Antibody substitutions at the laminin G-like domain of protein S

The site on the laminin G-like domain of rat vitamin K-dependent protein S posed a problem of mixed chemistry. Basic and acidic side chains lay close together among small polar residues, exposed backbone and scattered hydrophobic groups, so an antibody Fv had to accommodate both charges within one footprint. All structures and binding effects here were predicted from modelled interfaces, and none was measured.

Target sequence: LLYLAEQFAGVVLYLKFRLPDITRFSAEFDFRTYDSEGIILYAESLDHSNWLLIALREGKIEVQFKNEFSTQITTGGNVINNGIWNMVSVEELDDSVSIKIAKEAVMNINKLGSLFKPTDGFLDTKIYFAGLPRKVESALIKPINPRLDGCIRGWNLMKQGALGAKEIVEGKQNKHC

Starting Fv: VH: QVQLQESGPGLVKPSETLSLTCTVSGFSISSHDWHWVRQAPGKGLEWLGVIFRSGSTRYNTPFTSRLTISVDTSKNQFSLKLSSVTAADTAVYYCARETYLNTLHWGQGTLVTVSS VL: EIVLTQSPDFQSVTPKEKVTITCRASQSLNKLLHWYQQKPDQSPKLLIKHASTLDSGIPSRFSGSGSGTDFTLTINSLEAEDAATYYCQQGQLRPLTFGQGTKLEIK

In silico complex, binder last:
């Protein structure tokens, strides 16, 4: 359980993955918020050339991503900033990115090429919660207010399960979640 | 505000190399992605390529063997070289900054004539 | 490569009338389609981004619509200064591509 607003007190929490047998991005988590705008999750390659953003804009899920071949921005699904826990599932397929909310498919976004490319035999990614490294804001396809006052829990990133969770820098638990 | 200024010879002989420089003011060249686009007289717009802030390049397919895009960060400039030119390469050449929503902010353009 | 086909290629138009220019894409762009205006001897100028969002400083008589493969640029009350060539552009895939252009002239 992580209260996202605390990440803007000067610290942006992230997880770093170095995976030899994974070629596709995957993220599942529960989140809730009353905010209409803000960053939920940002993932990037170590050289910053490939990245994916999951955000809220006007209360709806927005996905932005960029790799060598493709640049995509799509907003979809229902307004979900209602304070109820919503399960979000993001899965990279061969030629698209699929997004589900509460187990219902809301977006299938075409792409060319992999979201992230292995380097030296490993797929290296950094995944940030509710924020960006400061130097990255100019690289977004569409600017967005990065602050999101909300909570996230139950994440399974890159299909690493509970083992992946050991690499998370935990924020202070907040009862308002 | 932000300005992009193309410079280089206006006349190039067939079979030689066309070389242009775009001088950037208002933004650091290392913080954006930069494009070249050309327009033959009376014709439409043709994308040539991009150099990403990472230093990687991607060129339009017809130009992969002839085109080089490079950056000089100390001069805040990026450059285009197109080898083995013919009369078909006569065009106005634009440099451009990639901006919001993958739109382009264009320079003023410079006419390059390949005389045969 | 994504091909963009504009219609019409050319149109001669009376001031104050409504003008519609279309752009059809060879594959779905969702809304990642932009419109530029180019006057003689000038660089292209961004009018509309992301199918329907006016760029800063663009008069409200310009509007855009569409999603997927079919997009429309509309000038609701044409003014003399709107005589130009108009291009659509997709930003979804590299190579970036443009429509062939639509030239508007004022009668």

Numbering runs sequentially along each chain and follows no antibody scheme. Each candidate was built on the template, the best design up to that point.

The first candidate had glutamine in place of heavy Asp33, in CDR-H1, and predicted binding was greatly reduced. The aspartate had formed a salt bridge with target Lys66, as had heavy Glu98. With glutamine, the complex could not be modelled with confidence. An amide can form hydrogen bonds but carries no charge, which suggested that the lysine needed an acidic partner here.

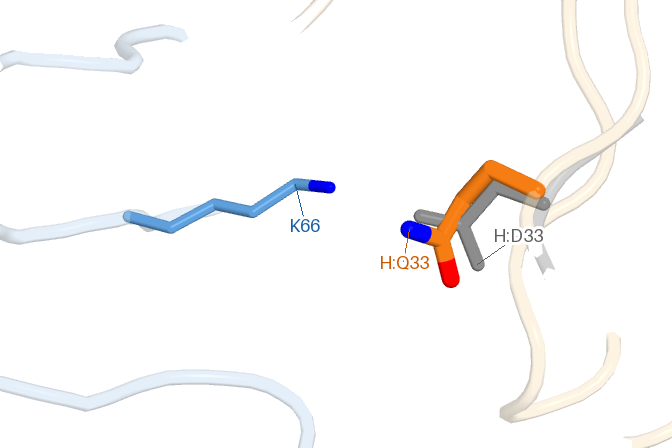
Glutamine in place of heavy Asp33, laid onto the template pose beside target Lys66, with the old side chain gray, the new one orange and the target blue. Each close-up shows one of several predicted models, with close polar atoms joined by dashes; the text counts only contacts that most of the models share.

Valine in place of heavy Phe52 was combined with glycines in place of light Asn30 and light Arg94. The modelled interface deteriorated severely. Heavy Phe52 had only grazed the target, and light Asn30 had hydrogen-bonded to target Thr74. Light Arg94, in CDR-L3, had bonded to target Thr71 and to the backbone from Asn67 through Ser70, despite lying near the positive Lys66. No reliable pose emerged. Loss of the arginine network was a plausible cause, though it was not tested alone.

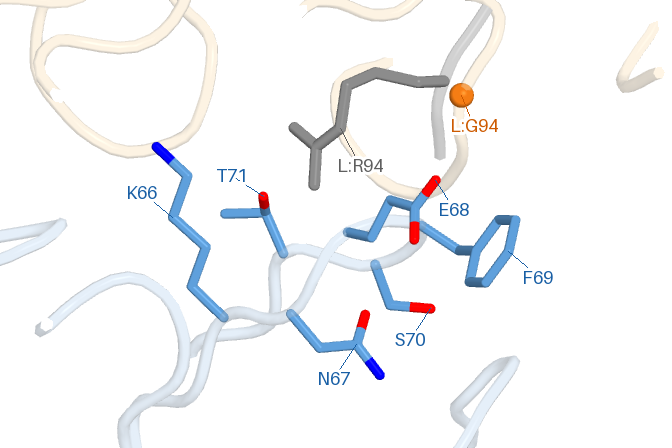
Glycine in place of light Arg94, laid onto the template pose along target Lys66 through Thr71.

Next came glutamate in place of heavy Asp33, isoleucine in place of light Lys31 and arginine in place of light Gln92. Predicted affinity rose. The longer acid kept the salt bridge to target Lys66. The isoleucine, in CDR-L1, lay against target Lys142, whereas the old lysine had made no lasting contact. The arginine kept a backbone hydrogen bond to target Thr71 but gave up the glutamine's contacts with Gln72.

The pose also shifted. Heavy Arg53 gained contacts with target His48 and light Asn30 with target Ile73, while hydrogen bonds from heavy Leu101 to target Ile141 and from light Arg94 to target Thr71 disappeared. Removing a positive charge near target Lys142 may have helped, but no single substitution could be credited. All three entered the template.

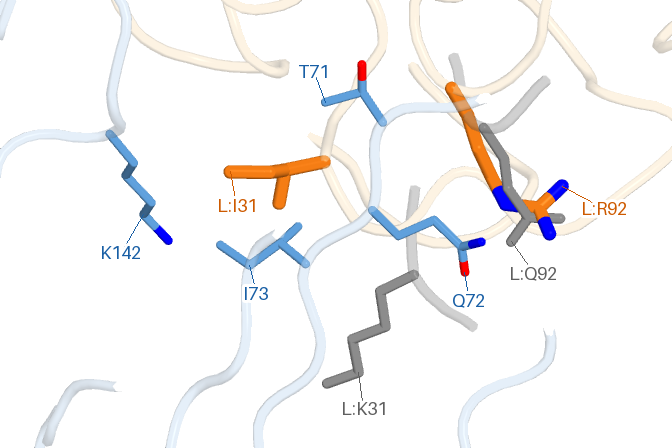
Arginine in place of light Gln92 and isoleucine in place of light Lys31, with target Thr71, Gln72, Ile73 and Lys142.

With asparagine in place of heavy Ser56, in CDR-H2, predicted binding was essentially unchanged. Both residues hydrogen-bonded to target Glu68, and the asparagine's added packing there brought no evident benefit. The template kept serine.

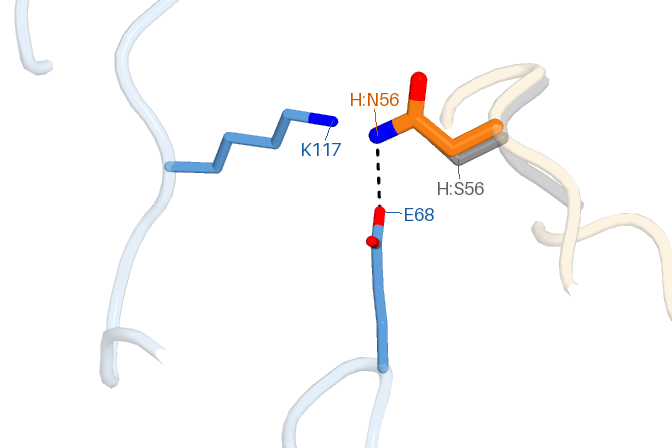
Asparagine in place of heavy Ser56, near target Glu68 and Lys117.

Methionine in place of light Leu32 was predicted to diminish binding. The leucine had rested against target Thr71 and Ile73, while methionine touched Thr71 and Ile141. Hydrogen bonds from heavy Asn102 to target Thr71 and from light Asn30 to the target Ile73 backbone were lost. The branched leucine probably seated these neighbours better than the longer, flexible chain did.

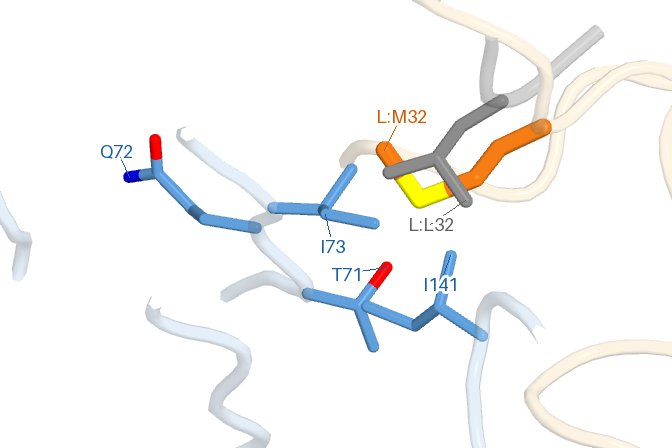
Methionine in place of light Leu32, with target Thr71, Gln72, Ile73 and Ile141.

Glutamine in place of light Ile31 made predicted affinity fall sharply. The isoleucine had contacted target Lys142, and the candidate had no dependable pose. A nonpolar side chain may have suited the hydrocarbon stretch of that lysine better than an amide.

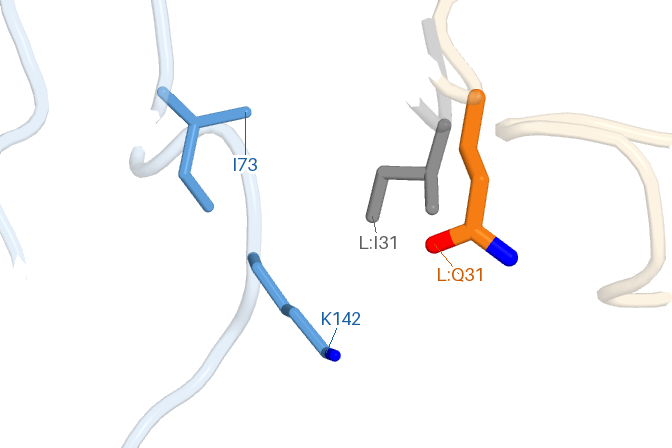
Glutamine in place of light Ile31, near target Ile73 and Lys142.

A candidate with tyrosine in place of heavy Arg58 was predicted to bind far worse. This CDR-H2 arginine had lain against target Glu68 and Phe69, and in the starting design had formed a salt bridge with Glu68. The new complex could not be placed reliably. An aromatic ring apparently could not replace a flexible, positive side chain beside that acid.

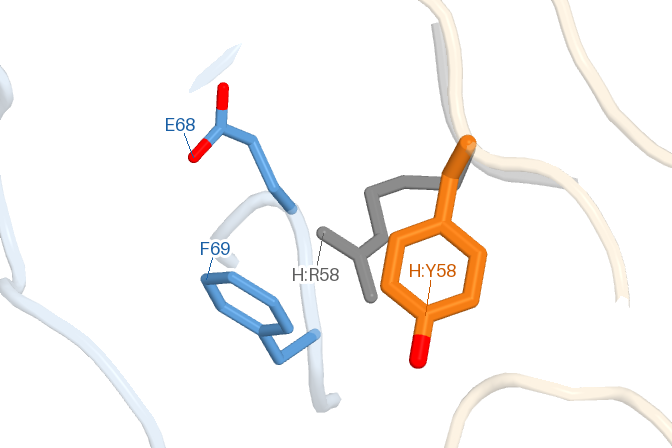
Tyrosine in place of heavy Arg58, beside target Glu68 and Phe69.

The heavy chain then received isoleucine in place of Ser54, glutamine in place of Ser56 and proline in place of Glu98. Predicted binding was greatly reduced. Ser54 had touched target Asp47, Ser56 had bonded to target Glu68, and Glu98 had paired with target Lys66. Proline removed a charge and could have distorted CDR-H3, but the pose was uncertain and the three effects could not be separated.

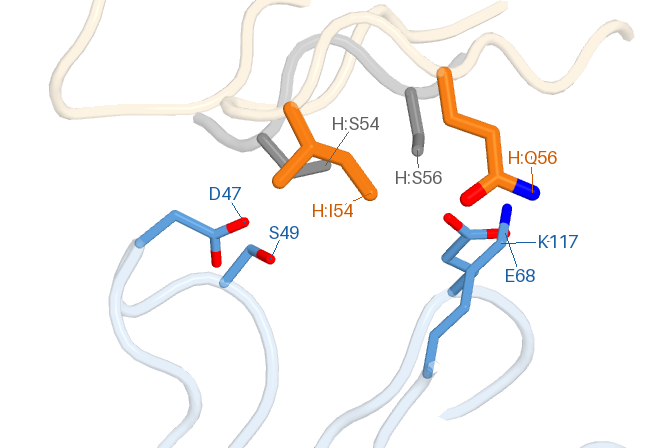
Isoleucine in place of heavy Ser54 and glutamine in place of heavy Ser56, laid onto the template pose with target Asp47, Ser49, Glu68 and Lys117.

Tyrosine in place of heavy Phe52 came with threonine in place of heavy Leu101 and asparagine in place of light Gly91. The modelled interface deteriorated. The tyrosine added a hydrogen bond to the target Glu68 backbone, but the threonine lost the leucine's packing against target Trp51 and only brushed Ser138 and Ala139. Light position 91 stayed marginal. Neighbouring contacts rearranged, with light Arg94 losing its bond to target Asn67. Reduced hydrophobic contact may have outweighed the new polar ones.

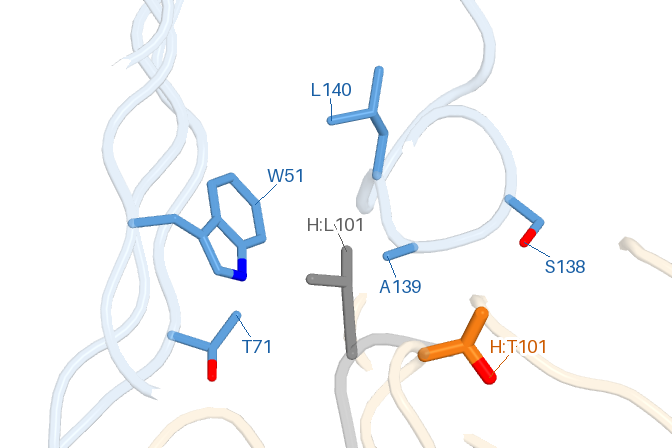
Threonine in place of heavy Leu101, with target Trp51, Thr71, Ser138, Ala139 and Leu140.

With asparagine in place of light Arg92, predicted affinity fell. Both residues made the same backbone hydrogen bond to target Thr71, so the contacts did not explain the difference.

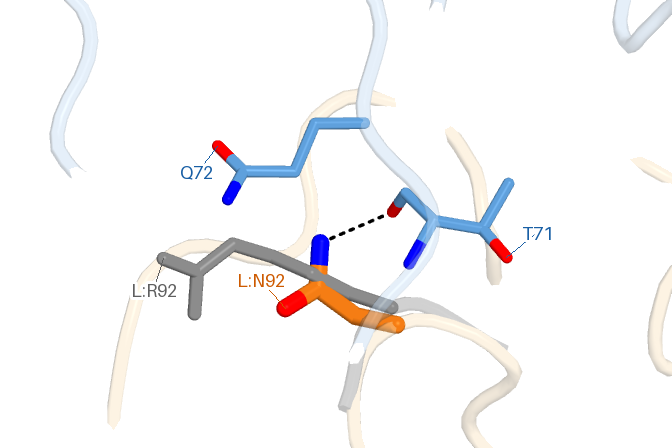
Asparagine in place of light Arg92, beside target Thr71 and Gln72.

Valine in place of heavy Thr103, in CDR-H3, was predicted to boost binding. Neither residue made a persistent contact with the target. Heavy Leu101, however, gained packing against target Ile73, while light Ile31 lost its contact with target Lys142. Exchanging a hydroxyl for a methyl group may have acted indirectly by adjusting the loop. The valine was carried into the template.

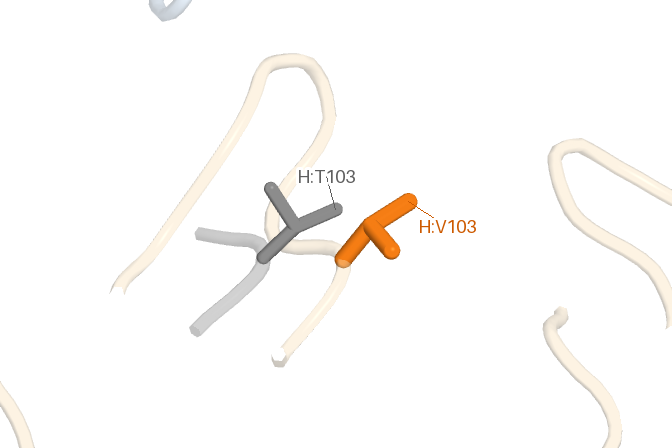
Valine in place of heavy Thr103, with no target residue close enough to be drawn.

Serine in place of heavy Arg53 left predicted binding greatly reduced. The arginine had bonded to the target His48 backbone and lain against His48 and Leu140, whereas serine held no stable contact. Light Arg94 also lost its bonds to target Asn67 and Ser70. The reach of heavy Arg53 seemed to matter more than any repulsion from nearby target Arg134.

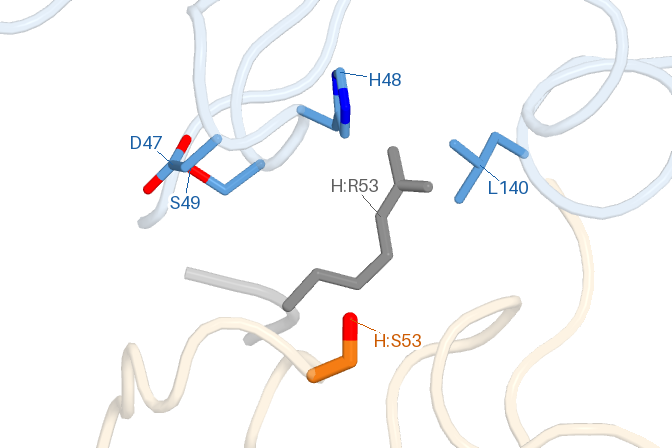
Serine in place of heavy Arg53, with target Asp47, His48, Ser49 and Leu140.

Another candidate carried lysine in place of heavy Glu33 and threonines in place of heavy Asn102 and light Arg94. It was predicted to bind far worse and yielded no trustworthy pose. The original residues had engaged target Lys66, Thr71 and the Asn67 to Ser70 backbone, respectively. Charge reversal beside Lys66 and loss of the arginine's reach were both likely costs, although neither was isolated.

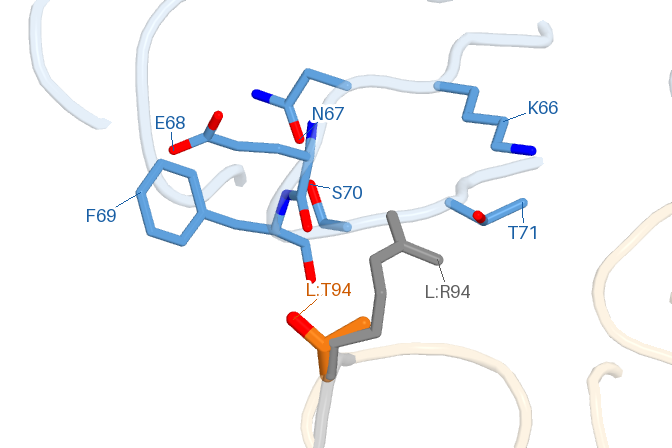
Threonine in place of light Arg94, laid onto the template pose along target Lys66 through Thr71.

Serine in place of heavy Glu33 was joined by phenylalanine in place of light Ile31 and serine in place of light Leu32. Predicted affinity fell steeply, and the pose was unresolved. The substitutions removed an acid paired with target Lys66 and both aliphatic side chains lying against target Ile73 and Thr71. Any of these could have contributed.

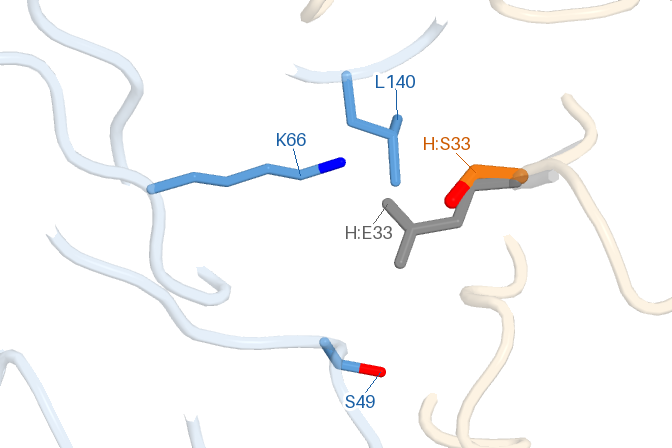
Serine in place of heavy Glu33, laid onto the template pose with target Ser49, Lys66 and Leu140.

With lysine in place of heavy Phe27, tyrosine in place of heavy Glu98 and asparagine in place of light Arg92, the modelled interface deteriorated severely. Heavy Glu98 had paired with target Lys66, and light Arg92 had contacted target Thr71 and Gln72. Heavy Phe27 had no regular target contact but may have supported CDR-H1. No credible pose remained. The asparagine had already been unfavorable alone, and losing the acid probably added to the cost.

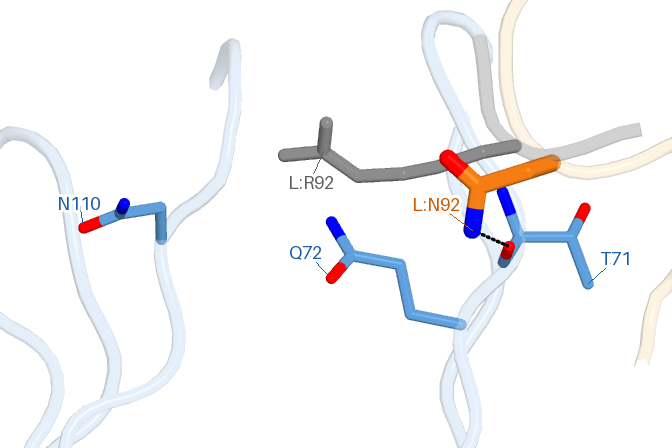
Asparagine in place of light Arg92, with target Thr71, Gln72 and Asn110.

The best design overall was the template carrying heavy Glu33, heavy Val103, light Ile31 and light Arg92. It was predicted to bind far better than the starting Fv, and its interface was modelled with confidence.

Final Fv: VH: QVQLQESGPGLVKPSETLSLTCTVSGFSISSHEWHWVRQAPGKGLEWLGVIFRSGSTRYNTPFTSRLTISVDTSKNQFSLKLSSVTAADTAVYYCARETYLNVLHWGQGTLVTVSS VL: EIVLTQSPDFQSVTPKEKVTITCRASQSLNILLHWYQQKPDQSPKLLIKHASTLDSGIPSRFSGSGSGTDFTLTINSLEAEDAATYYCQQGRLRPLTFGQGTKLEIK

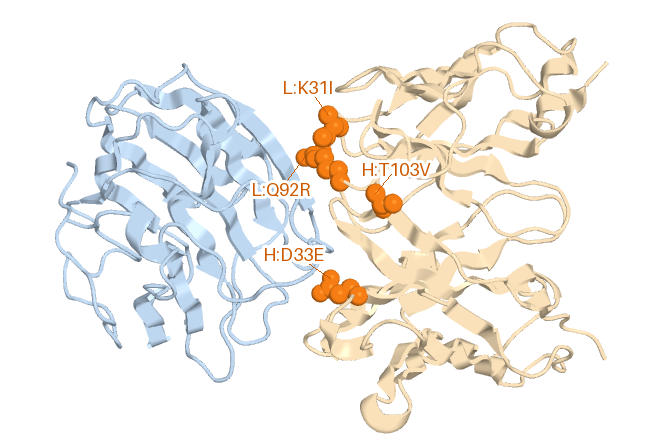
The whole final complex, with the target pale blue, the binder pale orange and the side chains that differ from the start as orange spheres.

The predictions favored a pair of acids, at heavy positions 33 and 98, facing target Lys66. They also favored arginines along the target's loops: heavy Arg53 at His48, heavy Arg58 near Glu68 and Phe69 and, on evidence from combined substitutions only, light Arg94 along the backbone from Asn67 to Ser70. Around the target strand from Thr71 to Ile73, the preferred arrangement had branched aliphatic residues at light 31, light 32 and heavy 101, with hydrogen bonds from heavy Asn102, light Asn30 and the light Arg92 backbone. Valine was preferred to threonine at heavy 103, outside the direct contacts. Heavy Tyr100 covered target Ala139 through Pro143 but was never varied. The predictions weighed against removing the acids, shortening or replacing the arginines, and exchanging the branched hydrophobic residues for polar or more flexible ones.